# Designing a minibinder for Ligilactobacillus pseudouridine synthase

How can a small helical protein grip a surface where acids and bases lie side by side and hydrophobic side chains are sparse? This site on pseudouridine synthase from Ligilactobacillus poses that problem, since any charge a binder covers loses contact with water and needs a partner in return.

Target sequence: MYMRLDKFLSQTGKFTRAEAKKVIKAKRVRLNDEVVKDGKIKINEESDKIFLDGELLALNNKEVYYMLNKPAGVVSATRDDKDKTVIDLINFPGRKEDLFPVGRLDKETTGLLIITNDGKFAHDIISPKKHVSKTYEAVVTGKISEKEVKIFSQGMELSNGDKLQPAQLDIISYSEKDDTSKVRVIIHEGKYHQVRRMFGAVSQRVLELDRVKIGLLELDDTLERGEYRELTEEELNLIK

Starting binder: MTLEEAEEKIEALTSEQFEDLEDRAEDIADELGIEGPLKGVPQILELLNKLDEFEIDENGKLKTAEDMQ

Structure prediction before any mutation:
Amino acid sequence: MYMRLDKFLSQTGKFTRAEAKKVIKAKRVRLNDEVVKDGKIKINEESDKIFLDGELLALNNKEVYYMLNKPAGVVSATRDDKDKTVIDLINFPGRKEDLFPVGRLDKETTGLLIITNDGKFAHDIISPKKHVSKTYEAVVTGKISEKEVKIFSQGMELSNGDKLQPAQLDIISYSEKDDTSKVRVIIHEGKYHQVRRMFGAVSQRVLELDRVKIGLLELDDTLERGEYRELTEEELNLIK
Amino acid sequence: MTLEEAEEKIEALTSEQFEDLEDRAEDIADELGIEGPLKGVPQILELLNKLDEFEIDENGKLKTAEDMQ
């Protein structure tokens, strides 16, 4: 539980990190009993006592974790000059500029996206070393059969040379009227446009793509497109 | 290095390496007078996009053009 002193000060709600560095240089900060001048020193946030002009400071940076049912047509970015972003959908009472999406969904992909101001949490979730599963439901052209299920389960090589891990493909239904299939796809990686490229490799096109699960965290089916809520403590424990 | 290459490398860091990268990015932003939060990967990538040259080494150390001379 160690962090830099200047980061700690910025998380008390009184300063930006740049302002915190100036305050420290001005010798206004004590670490326990000593005046400190170097904002880069590491402090133990649980055991060290940090004083500003004699006042004991505490963290006042509330971390938030939103579940968003991302609508189509919105980009997974903090800012965009042309397009509406997922951050634009959030009415956050704190510093909205601190919010960012955990990973990305393509502009036209819908469903489960986490929005947070907690960089470590987000980094831990998206790390490729953890192989966190992602579950999608899709509507695709054509009749998907056991042939495609087997192809996906064996791992695919895509036209650009990407070699994919084994994926699970479940057939939900086929609409003879529309010549489309509803399917569920579970992948353990997140290569660029991966699900869309997987169906492209079997000569089918994805018409709708919806992420319904990240690891054990399921999209709340009561959220309409564009709606969000905070994760519950139970839900946080599923993905932490 | 490209932003795509940087994103992949940053995502693959350990938690400790990521925190060190975040701290380094904050110092670089402060030195260059660039404002804005640097709490997560997307915001770090925004900073990197403003640099002329940068590299991230195997341990996650962020180097600018000045560092690489």

Every structure here is a computed model, and every binding outcome is a prediction rather than a measurement. Each variant makes substitutions in the running best, which at first is the starting binder.

1. Would dropping the variant with A to N at position 12, E to K at 26 and K to N at 39 mean missing a better binder? No, predicted binding is about the same. Binder N12 keeps a backbone hydrogen bond to target K129 and adds packing against P128. However, positions 26 and 39 loosen their contacts with target R17 and D98, and salt bridges from the binder's second helix disappear. Gains and losses may cancel, and the starting binder stays.

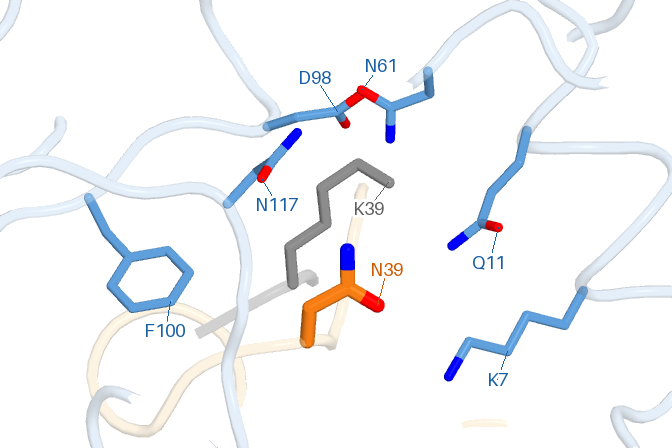
K to N at position 39 near target D98, F100 and N117, with the old side chain gray, the new one orange and target residues blue. Dashes in these pictures mark polar contacts in a single prediction; the discussion ignores those that don't recur across predictions.

2. I need a binder at least as good as the running best. Does E to Q at position 7, with D to E at 20 and E to W at 46, clear that bar? No, it is predicted to fall short and is set aside. Binder E7 and E46 ordinarily form salt bridges with target R104 and R79, while D20 only grazes the target. Removing those acids may be costly, but the variant cannot be placed reliably enough to check.

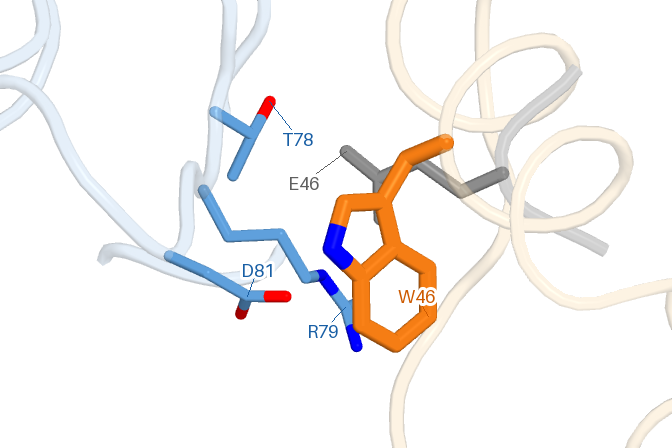
E to W at position 46, with target T78, R79 and D81.

3. Is the variant with E to A at position 11, F to Y at 18, E to D at 19 and K to H at 39 an improvement? No, it is predicted to be on par, and the running best stands. Binder D19 gains a salt bridge to target K120, and binder H39 a hydrogen bond to target D98. Perhaps offsetting this, alanine at 11 gives up packing on target I126 and a backbone hydrogen bond to H123. Either ring at 18 makes the same contacts.

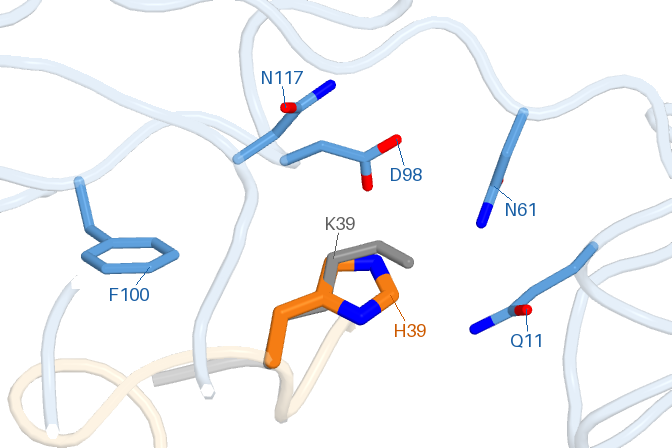
K to H at position 39, with target D98, F100 and N117.

4. True or false: F to Y at position 18, E to R at 22 and E to Y at 26 together change binding very little. False; predicted binding improves, and this becomes the running best. The new tyrosines keep their predecessors' packing, 18 on target G119 and H123, and 26 on target R17. Position 22 trades a salt bridge with target K7 for a nearby like charge, but binder E19 takes over that bridge and binder K39 gains contact with target N117. These mixed changes do not clearly explain the gain.

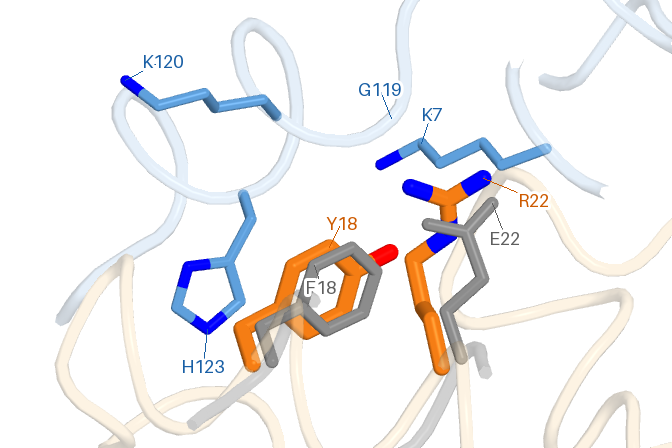
F to Y at position 18 and E to R at 22, with target K7, G119, K120 and H123.

5. How does E to L at position 11, with Y to T at 18 and D to Q at 23, stack up against the running best? Far behind it in predicted binding, with no dependable bound arrangement. Threonine probably cannot cover target G119 and H123 as a ring does, and neutral glutamine cannot keep the salt bridge to target R17. Leucine's effect beside target I126 cannot be separated from these.

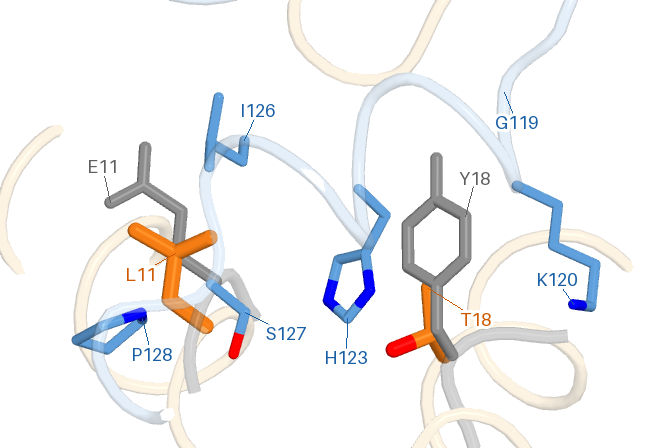
E to L at position 11 and Y to T at 18, laid onto the earlier pose beside target G119, H123 and I126.

6. Would I miss a better binder by dropping the variant with D to N at position 23, P to V at 37 and D to S at 52? No, drop it; predicted binding declines sharply. Position 23 loses its packing on target R4 and salt bridge to R17. Valine at 37 touches target E97 but leaves D98, and the binder loop may miss proline's rigidity. Position 52 has no lasting contact either way.

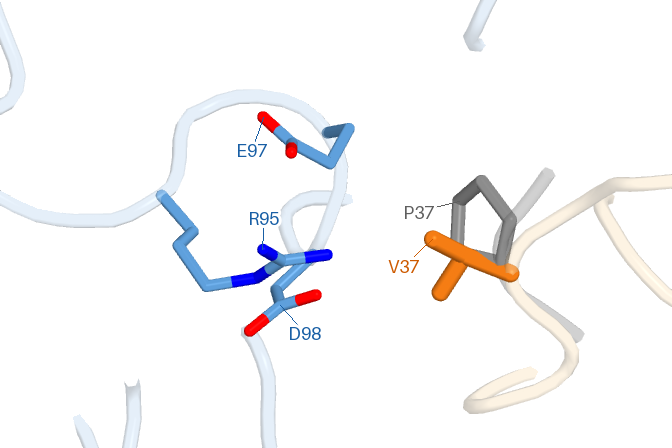
P to V at position 37, with target R95, E97 and D98.

7. Does the variant with A to N at position 12, Y to F at 18, Y to K at 26 and L to V at 38 at least match the running best? Yes, it is predicted to surpass it, and takes its place. Binder N12 packs against target P128 and makes a backbone hydrogen bond to K129, both of which alanine only brushes. The ring at 18 adds contact with target K120. These gains may outweigh position 26 leaving target R17, while position 38 remains outside the interface. No single substitution can claim the credit.

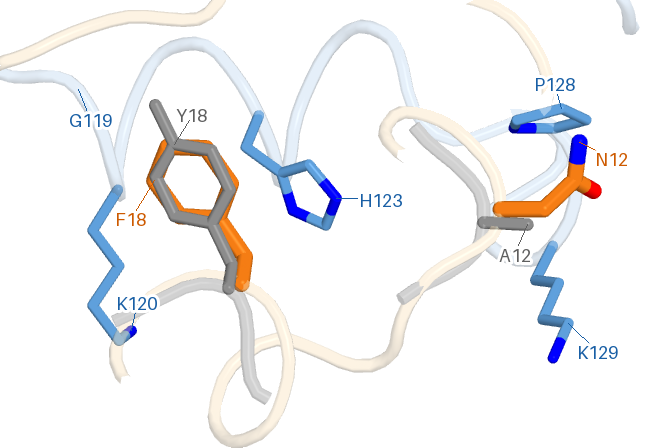
Y to F at position 18 and A to N at 12, with target G119, K120, H123, P128 and K129.

8. Does E to A at position 11, with N to A at 12 and K to N at 39, improve on the running best? No, predicted binding is on par, so nothing is carried forward. The alanines shed packing on target I126 and P128, although the backbone hydrogen bond to K129 survives. Binder N39 exchanges packing for hydrogen bonds to the target backbone at N117 and G119, which may compensate.

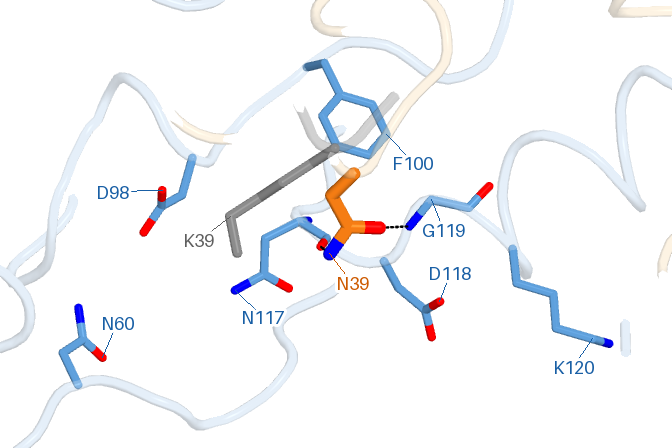
K to N at position 39, with target D98, F100, N117 and G119.

9. True or false: F to Y at position 18, P to V at 37 and K to Q at 39 make little difference. False; predicted binding deteriorates, and the running best stays. The ring at 18 keeps its partners, but valine loses target E97, and glutamine only skims target D98 and N117, where lysine packs. That suggests the trouble lies in the binder loop.

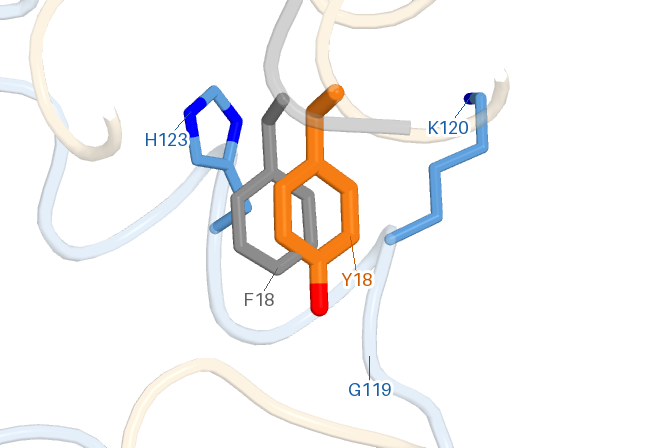
F to Y at position 18, with target G119, K120 and H123.

10. Where does the variant with E to I at position 11, L to K at 32 and Q to H at 43 stand against the running best? Ahead of it in predicted binding, so all three substitutions are kept. Isoleucine extends packing from target I126 to P128, a nonpolar patch that plausibly suits it better than an acid. Histidine keeps a hydrogen bond to the target's E97 backbone and exchanges the one to D98 for packing on D98 and F100. Position 32 has no consistent target contact before or after.

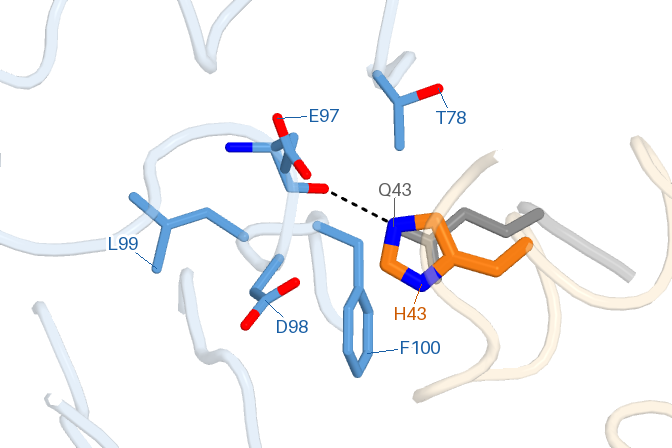
Q to H at position 43, with target E97, D98 and F100.

11. Would discarding the variant with E to D at position 7, N to Y at 12 and S to K at 15 cost me a better binder? No, discard it; predicted binding falls steeply, and its placement is uncertain. The shorter acid may struggle to reach target R104, tyrosine may crowd target P128, and lysine, despite its complementary charge, may not fit where serine hydrogen-bonds to target D124.

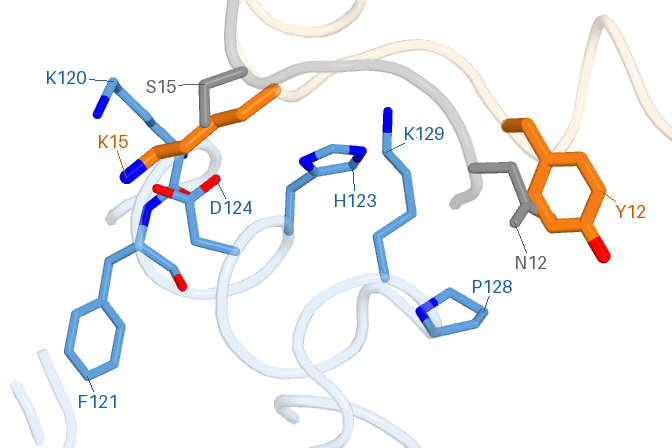
S to K at position 15 and N to Y at 12, laid onto the earlier pose beside target D124, P128 and K129.

12. With the running best as the bar, does I to E at position 10, plus S to Y at 15 and R to Y at 22, clear it? No, it is predicted to fall far short, and no trustworthy complex emerges. Glutamate brings charge to a position whose backbone bonds to target H123, and a bulky ring replaces the serine facing target D124. Either seems a likelier cause than the change at 22, where arginine scarcely meets the target.

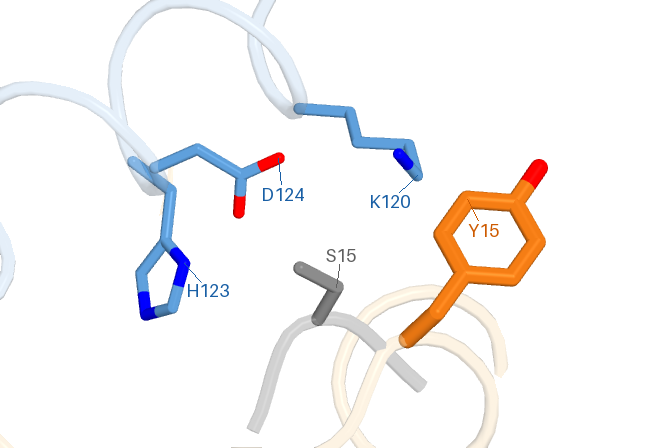
S to Y at position 15, laid onto the earlier pose beside target K120, H123 and D124.

13. Is the variant with F to H at position 18, E to D at 19, P to R at 37 and P to F at 42 an improvement? No, it is predicted to be a large step backward, and its contacts cannot be assigned. The original residues all pack against the target: 18 and 19 around K120, 37 on E97 and D98, and 42 on F100. A more polar ring at 18 and larger residues replacing both prolines could disturb both patches.

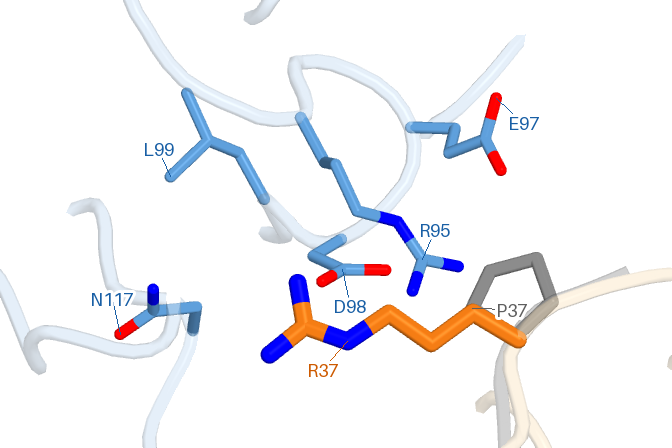
P to R at position 37, laid onto the earlier pose beside target R95, E97 and D98.

14. True or false: I to V at position 10, N to M at 12 and V to A at 41 leave binding much as it is. False; predicted binding weakens, and the running best stays. Methionine retains asparagine's contacts and adds packing on target K129. However, position 10 loses its backbone hydrogen bond to target H123, and position 41 its light touch on target H123 and I126. The smaller side chains may give this region less support.

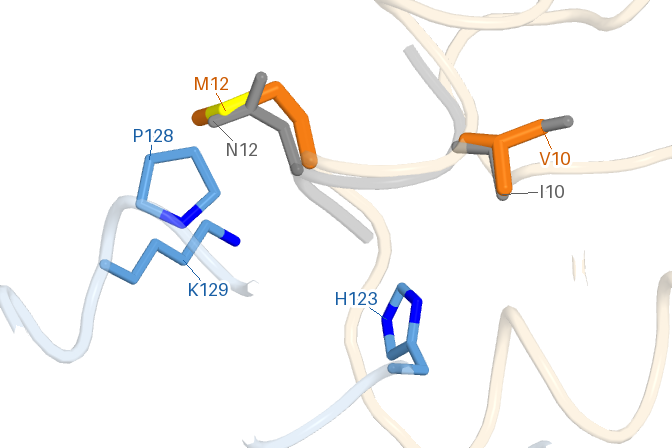
N to M at position 12 and I to V at 10, with target H123, P128 and K129.

15. How does the variant with I to A at position 11, P to V at 37, K to Q at 39 and H to Q at 43 compare with the running best? It is predicted to be far behind. Alanine loses packing on target I126 and the backbone hydrogen bond to S127, while position 43 shifts its packing from target D98 to T78. Positions 37 and 39 keep their partners, so the contacts only partly explain so large a drop.

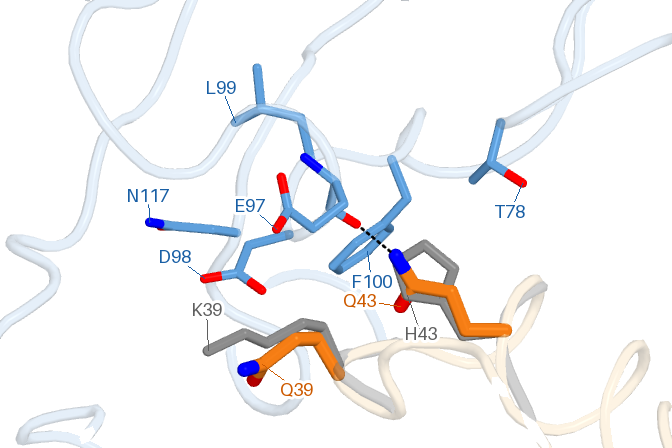
H to Q at position 43 and K to Q at 39, with the old binder laid onto the new pose beside target T78, E97, D98 and F100.

The best design overall is variant 10, which has a confidently modeled interface and is predicted to bind far better than the starting binder.

Final sequence: MTLEEAEEKIINLTSEQFEDLRDRAKDIADEKGIEGPVKGVPHILELLNKLDEFEIDENGKLKTAEDMQ

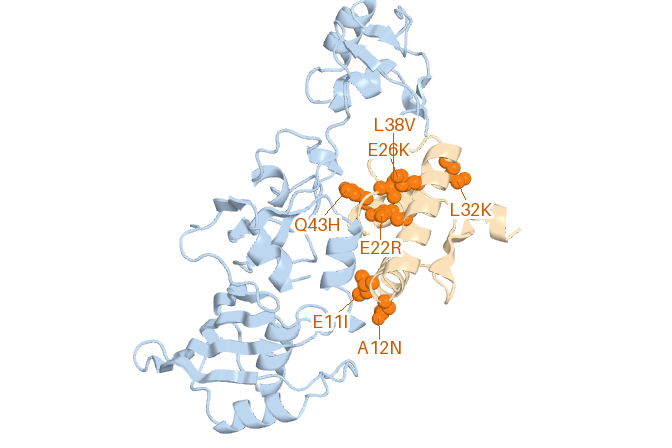
The final complex, with the target pale blue, the binder pale orange and side chains that differ from the start as orange spheres.

The predictions favor a binder that covers two target patches. Against target G119 to K129, they favor isoleucine at binder positions 10 and 11, asparagine at 12, a small hydrogen-bonding serine at 15, and phenylalanine or tyrosine at 18. Backbone hydrogen bonds from binder positions 10 to 13 accompany this packing.

Against target E97 to F100, they favor prolines at binder positions 37 and 42, and histidine at 43, which both packs and hydrogen-bonds. Position 39 keeps lysine but appears to tolerate asparagine or histidine. Beyond these patches, binder E7 and E46 offer acidic partners to target R104 and T78.

The predictions argue against removing those acids, enlarging position 15, shrinking or charging position 10, and putting threonine or histidine at 18. Every variant that replaces binder P37 also fares worse. Because substitutions always come in groups here, each of these preferences remains an inference.